# Fitting a Helical Minibinder to a Diguanylate Cyclase

Let's begin with the starting design, an 87-residue, four-helix minibinder set against a diguanylate cyclase from Desulfurobacterium. Nothing here is measured: every structure and every effect on binding comes from computational prediction.

The target sequence: MLSEKIKKKILPYGKFTETFIIDEFSFDFFAFLETNLVHTTFFIKDYEIKSYFYIFGKRFHQLYLDDFKEILNISLSVSKKLLKTPEDHYLSTFIFILETEKTEEKVIETIQKTLISKSIWFGLKGSYKVGFVLSFKEKLFYPEEIKPFLSWLLD

The starting binder: NEEVRLAREILEIIEEAFERHDSPEEFAEEVYREVQRLARRRGGGEAERALARQVARYLFFKFREEGGKEALEEFIRAIREELEEEN

Backbone model:
């Protein structure tokens, strides 16, 4: 069970919520984690630069291209609403894990090529990224850039 | 609009600090002080001081950890281009 594996991995370091509702849309779970990238010591001793991870899960009976386009639009809206840029912010990564019983090759290919990146406040407050993980027939499909984090998360 | 004007003034501070310093620490320290001074001139409070800290921290990280002064120059150029598109 993917959600239980993620819950166990996240809870020592972050937050995990079952059934997350926003704008009348329901995710099966939401997880949140912050990580330190670099410890820096200049005019403010021992301050940190951090990345933030927002992880969502949703099960589908089927996920064809139109279904994916719909969840993509919802995911972009949710990401913008939840995004926060505290003083130590470098990067926020929103990962939407989609489990499905039925899909098509075009969705698999699209997910593997999709990692949306946007600058925040002309680039001066860092950036955020939105990506997807498809779980289908016990295989995972995702853009290569998020593999290191996923390997940790799903170990 | 006011957000774009503020961002342009901050960019000018960044560009001047970039020309004056090869050290990430000295660069970030000047950016922090000058953005804080700008915020005080505009009547700013804690939110504007926090902005000065945020901008300085982020640029320090970019300079020190992400390709040095050459990469920072490209990043500054990208900010300028985005601000010019706000016409």
């Amino acid at each position: 069970m993917l959600s239980e594996k993620i819950k166990k991995k996240i809870l020592p370091y972050g937050k995990f919520t079952e059934t997350f509702i926003i704008d009348e849309f329901s995710f099966d779970f939401f997880a949140f984690l912050e990580t330190n990238l670099v410890h820096t010591t200049f005019f403010i001793k021992d301050y940190e630069i951090k990345s933030y991870f927002y992880i969502f899960g949703k099960r589908f009976h089927q996920l064809y291209l139109d279904d994916f386009k719909e969840i993509l639009n919802i995911s972009l809206s949710v990401s913008k609403k939840l995004l926060k840029t505290p003083e130590d912010h470098y990067l926020s990564t929103f990962i939407f894990i989609l489990e499905t019983e039925k899909t098509e090759e075009k969705v698999i290919e699209t997910i593997q090529k999709t990692l949306i990146s946007k600058s925040i406040w002309f680039g001066l407050k860092g950036s955020y990224k939105v990506g997807f993980v498809l779980s289908f027939k016990e295989k995972l499909f995702y853009p290569e850039e998020i593999k290191p984090f996923l390997s940790w998360l799903l170990d | 609009n006011e957000e774009v004007r503020l961002a342009r003034e901050i960019l000018e501070i960044i560009e001047e600090a970039f020309e004056r310093h090869d050290s990430p620490e000295e660069f970030a320290e000047e950016v922090y002080r000058e953005v804080q001074r700008l915020a005080r001139r505009r009547g700013g409070g804690e939110a504007e001081r926090a902005l000065a800290r945020q901008v300085a921290r982020y640029l320090f990280f970019k300079f020190r950890e992400e390709g040095g002064k050459e990469a920072l120059e490209e990043f500054i150029r990208a900010i300028r281009e985005e601000l010019e598109e706000e016409n």

Helix 3 lies across the site. Its R53 and R57 form salt bridges with target E87, its Q54 hydrogen-bonds to the backbone of target T85 and P86, and its Y58, F60 and F61 rest on largely hydrophobic surface. On one flank, helix 2 meets target F43. On the other, helices 1 and 4 surround the target loop from W121 to L124.

At each step we mutate the running best, initially this design, and compare the two.

## 1. A50V/F60V/F75Y

Following A50V/F60V/F75Y, predicted binding is reduced. Binder F60 lies against target T40 and F42, and valine loses both. V50 still touches target E87, and Y75 adds a hydrogen bond to the target's G123 backbone. The missing ring at 60 is a plausible cause, though with mutations made together we can only infer that.

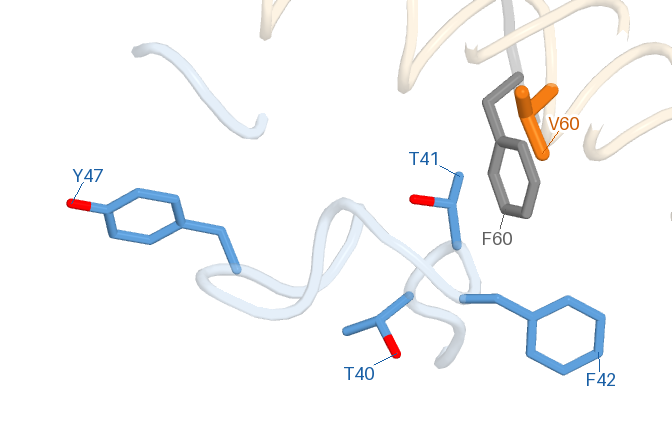
Here is F60V near target T40, F42 and Y47, with the old side chain gray, the new one orange and target residues blue. Only one of the repeated predictions is pictured each time, with dashes for its possible hydrogen bonds; the text goes by what most predictions agree on, which may be fewer bonds.

## 2. F60H/E82N/L83I

In the F60H/E82N/L83I variant, the modelled interaction is roughly preserved. Histidine keeps a ring at 60, exchanging target T40 and F42 for contact and a hydrogen bond with Y47. On helix 4, N82 trades a hydrogen bond to target S119 for one to the F122 backbone, while I83 stays against F122. The exchanges may balance, and we keep the starting design.

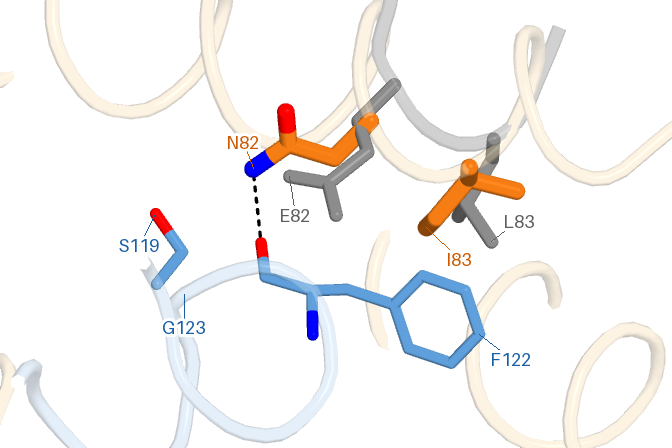
E82N and L83I are shown beside target S119, F122 and G123.

## 3. E29I/Q54L/E82S

For E29I/Q54L/E82S, the computed effect on binding is strongly unfavorable. Leucine fits roughly where binder Q54 sits, but it has no amide to hydrogen-bond with the backbone of target T85 and P86. Meanwhile, I29 lets go of target F43, and S82 lacks the bond to S119. Covering backbone polar groups without giving them a partner is usually costly, and that may be happening here.

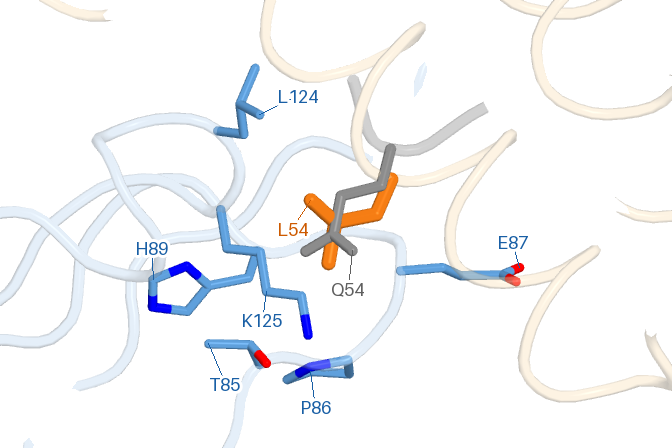
Q54L is shown with target T85, P86, E87 and K125.

## 4. F61V/E66I/E86D

So, F61V/E66I/E86D versus the running best: they are predicted to bind about the same. Valine at 61 keeps target I49 and Y90 but gives up L37 and V38. I66 loses the hydrogen bond to target Y90, and D86 stays against F122. Helix 2 also slips off target F43. New contacts from binder I10, L51 and V55 around the W121 loop may compensate, but we carry nothing forward.

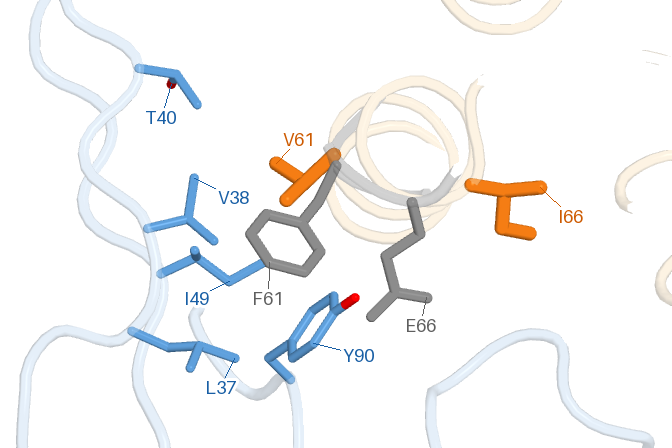
F61V and E66I are shown near target L37, V38, I49 and Y90.

## 5. A28G/A56E/F61H

The complex bearing A28G/A56E/F61H is expected to be much looser than with the running best. H61 trades target V38 for H39 and puts a polar ring against L37 and I49. Binder A28 and A56 only graze target F43, and neither replacement reaches it. Since a variant with valine at 61 holds its own, polarity there may matter more than size. Glycine could also destabilize helix 2.

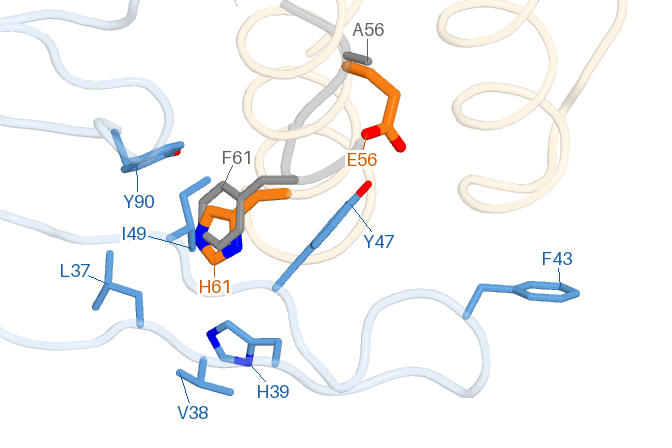
F61H and A56E are shown among target L37, H39, F43, Y47 and I49.

## 6. F60Y/E65Y/I79V

Following F60Y/E65Y/I79V, predicted binding is enhanced, and this becomes the running best. Y60 keeps target F42 while giving up T40. Y65 meets target V38 as the glutamate does, V79 stays on L124, and binder E25 now reaches F42. An aromatic ring may suit the valine better than a charge, but the contacts don't clearly explain the gain.

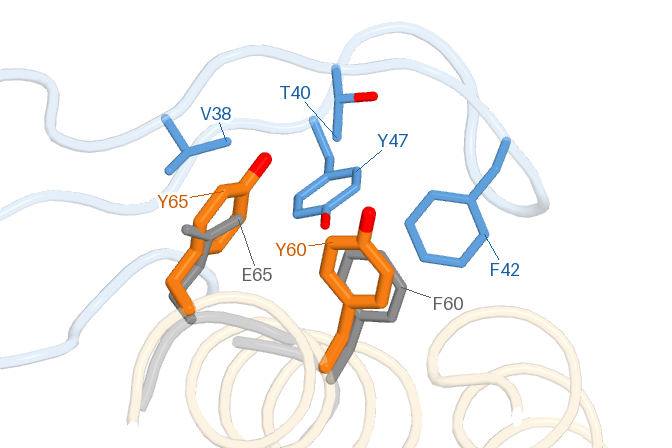
F60Y and E65Y are shown with target V38, T40, F42 and Y47.

## 7. E25L/R53Y/V79K

In the E25L/R53Y/V79K variant, the predicted interaction is greatly weakened. The binder can't be placed reliably, so we can reason only from the old contacts. Binder E25 touches target F42, R53 pairs with E87, and V79 lies against L124. Tyrosine can't make that salt bridge, and lysine brings a charge to a hydrophobic spot. Either could be damaging.

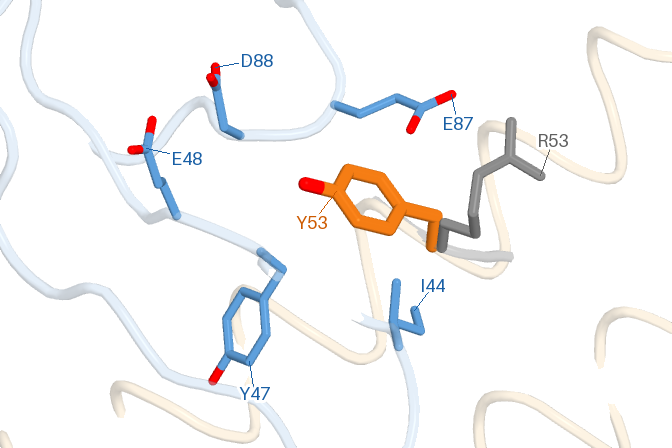
R53Y is shown near target I44 and E87, with the variant overlaid on the earlier design's pose.

## 8. Y32W/Y58W/F61W

With Y32W/Y58W/F61W, the computed effect on binding is unfavorable. Notice that W61 keeps the phenylalanine's partners, and W58 adds target G123 and L124, including a hydrogen bond to the L124 backbone. But W32 loses target F43, and binder Q54 loses its bond to T85. Perhaps the bulkier rings nudge the binder out of position. More contact need not mean a better fit.

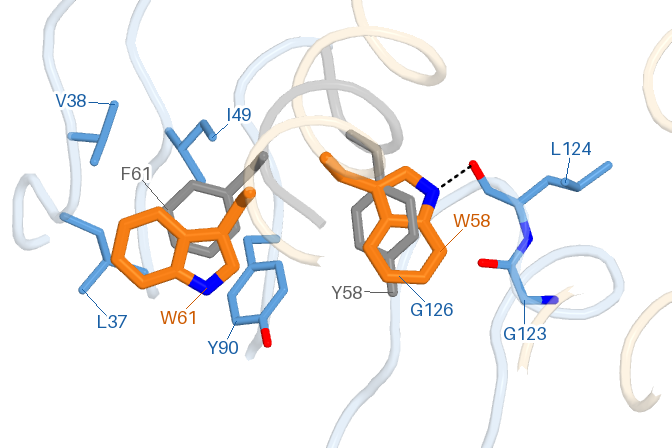
Y58W and F61W are shown against target L37, I49, Y90, L124 and G126.

## 9. E3V/R57W/Y58N

Set E3V/R57W/Y58N against the running best, and the variant is predicted to bind more weakly. V3 touches target W121 without the glutamate's hydrogen bond. W57 reaches target T40 and F43 but leaves E87, while N58 gives up a ring and bonds to the backbone of H89 and G126. Binder R53 also leans less on target E87, and Q54 again loses T85. The grip on that loop seems to suffer.

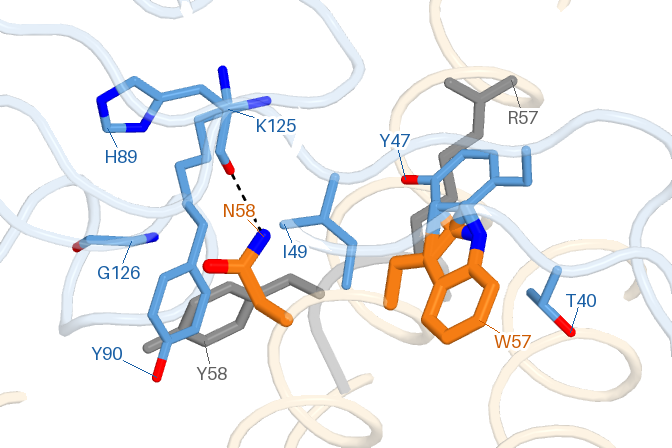
R57W and Y58N are shown with target T40, Y47, H89, Y90 and G126.

## 10. E3I/L6I/V79M

The complex carrying E3I/L6I/V79M is likely looser than with the running best. I3 and I6 both touch target W121, but the hydrogen bond from position 3 is gone, as is binder A7's contact with that ring. M79 reaches target F122 as well as L124. The lost bond is also absent in step 4, with no net penalty, so the contacts leave this result unclear.

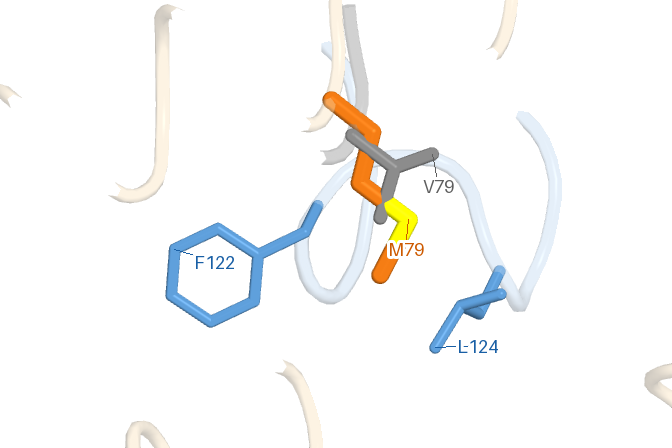
V79M is shown beside target F122 and L124.

## 11. E29R/Y60A/L83R

Following E29R/Y60A/L83R, predicted binding is sharply reduced. R29 keeps target F43, but A60 touches F43 in place of F42, and R83 abandons F122. Binder V79 loses target L124 too. Both flanks thus give up hydrophobic contact. As in step 1, a design without a ring at 60 does worse, which suggests that the ring matters.

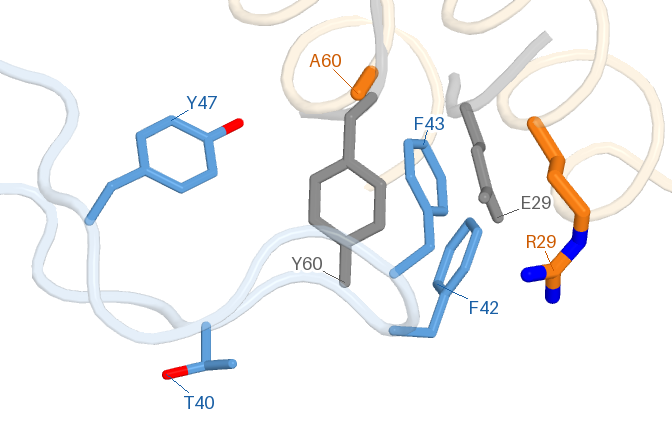
Y60A and E29R are shown near target F42, F43 and Y47.

## 12. Q54N/R57E/K62L

In the Q54N/R57E/K62L variant, the modelled interaction is much weaker. The shorter N54 bonds to target Y47 and the E87 backbone instead of T85 and P86. E57 leaves target E87, as repulsion would suggest, and bonds to T40 and the backbone of F43 and I44. L62 loses the lysine's faint contact with target Y90. The new hydrogen bonds apparently can't replace the original arrangement.

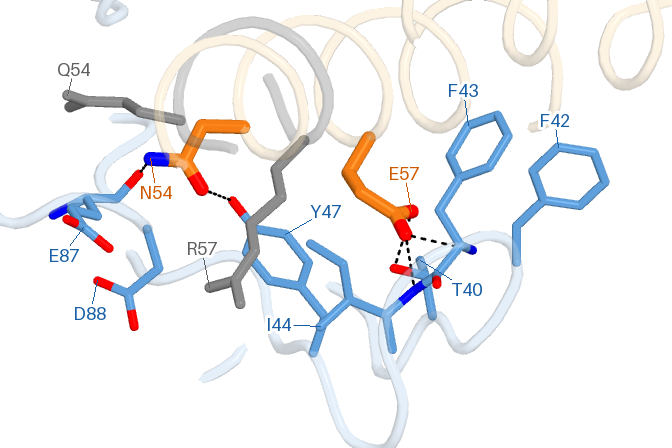
R57E and Q54N are shown with target T40, F43, I44, Y47 and E87.

## 13. A50S/A78L/L83I

For A50S/A78L/L83I, the computed effect on binding is favorable, giving us a new running best. Serine keeps the alanine's contact with target E87 and adds a hydrogen bond, a natural job for a hydroxyl beside a carboxylate. I83 stays on target F122. Position 78 has no lasting target contact before or after, though leucine might adjust the bundle. Binder I14 and Y58 also gain target L124, so we can't credit the serine alone.

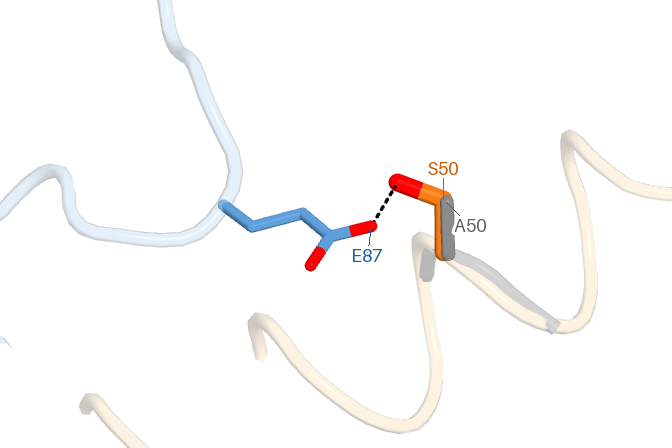
A50S is shown beside target E87.

## 14. I10V/K62M/E82N

Now I10V/K62M/E82N versus the running best: the variant is expected to bind more weakly. The smaller V10 only brushes target W121, and position 62 stays clear of the target. N82 again exchanges target S119 for the F122 backbone, and binder Y58 loses L124. Because E82N also appears in the neutral step 2, looser packing around this loop may be the better explanation.

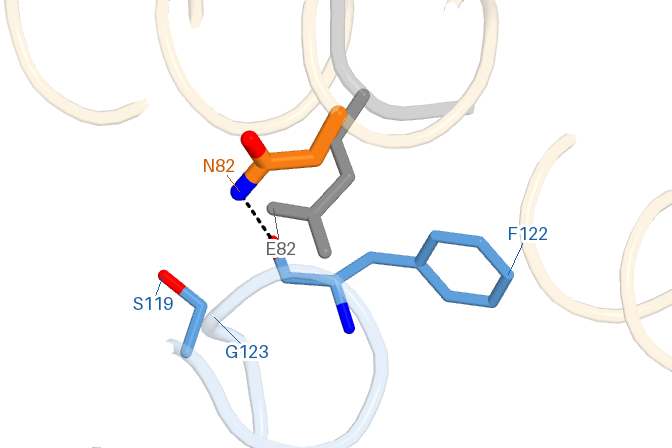
E82N is shown with target S119, F122 and G123.

## 15. Y32R/L59E/E86D

The complex with Y32R/L59E/E86D is likely far looser than with the running best. R32 leaves target F43 and only skims I44, and binder E29 loses F43 as well. D86 stays on target F122. Position 59 has little contact with target L124 either way, but a glutamate there may disturb the binder's core. Step 4 tolerates both E86D and the loss of F43, so the interface alone doesn't explain this drop.

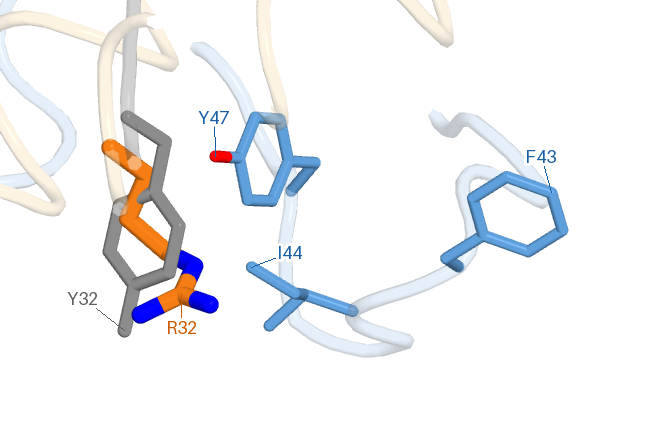
Y32R is shown near target F43, I44 and Y47.

## 16. I10V/A47E/A56T

Following I10V/A47E/A56T, predicted binding is essentially unaltered. This time V10 holds its contact with target W121, so I10V doesn't always carry a penalty. T56 rests against target F43 as the alanine does, and position 47 stays off the interface. Binder R57 gains a hydrogen bond to the target's E48 backbone, with no evident benefit. We keep the running best.

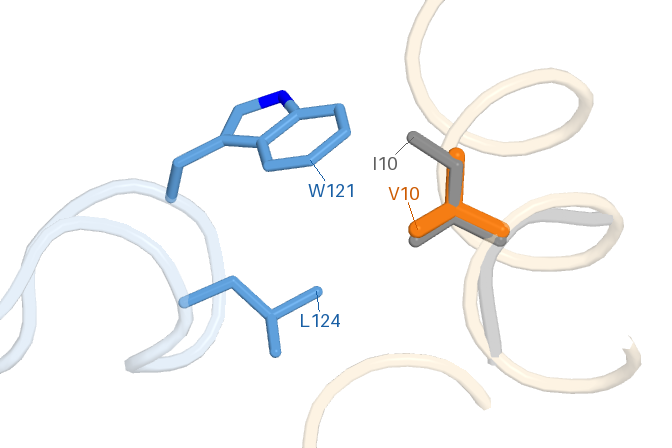
I10V is shown beside target W121 and L124.

## What this target wants

The best design overall comes from step 13 and carries A50S/F60Y/E65Y/A78L/I79V/L83I. It is predicted to bind better than the start, with a confidently modelled interface.

Its sequence: NEEVRLAREILEIIEEAFERHDSPEEFAEEVYREVQRLARRRGGGEAERSLARQVARYLYFKFRYEGGKEALEEFIRLVREEIEEEN

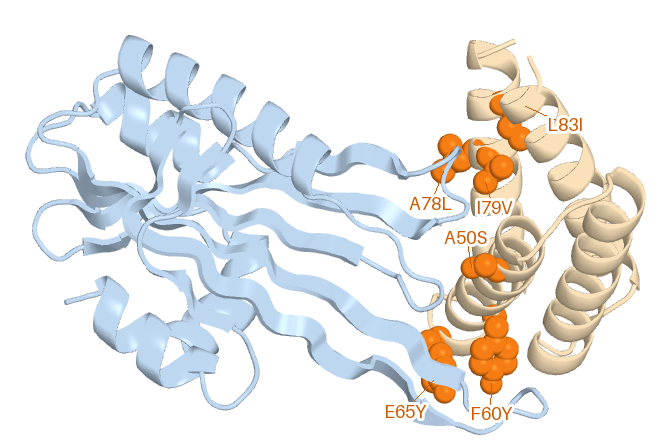
The final complex has the target in pale blue, the binder in pale orange and side chains that differ from the start as orange spheres.

So what do the predictions favor? Around target E87, they favor a polar grip from helix 3: a small hydrogen-bond donor at 50, arginines at 53 and 57, and glutamine at 54 to reach the backbone of T85 and P86. Every variant that replaces R53, Q54 or R57 does worse.

Further along that helix, they favor tyrosine at 58 against target Y90, a ring at 60 near F42 and Y47, and a nonpolar side chain at 61 against I49. Tyrosine at 65 appears to suit target V38. On the flanks, they favor keeping binder Y32 by target F43, and surrounding W121, F122 and L124 with modest aliphatic side chains at 6, 10, 14, 79 and 83.

The predictions argue against putting charges at hydrophobic positions such as 59, 79 and 83, removing the ring at 60, or enlarging several aromatics at once. Since these mutations come in groups, each preference remains an inference about a binder whose real affinity is unknown.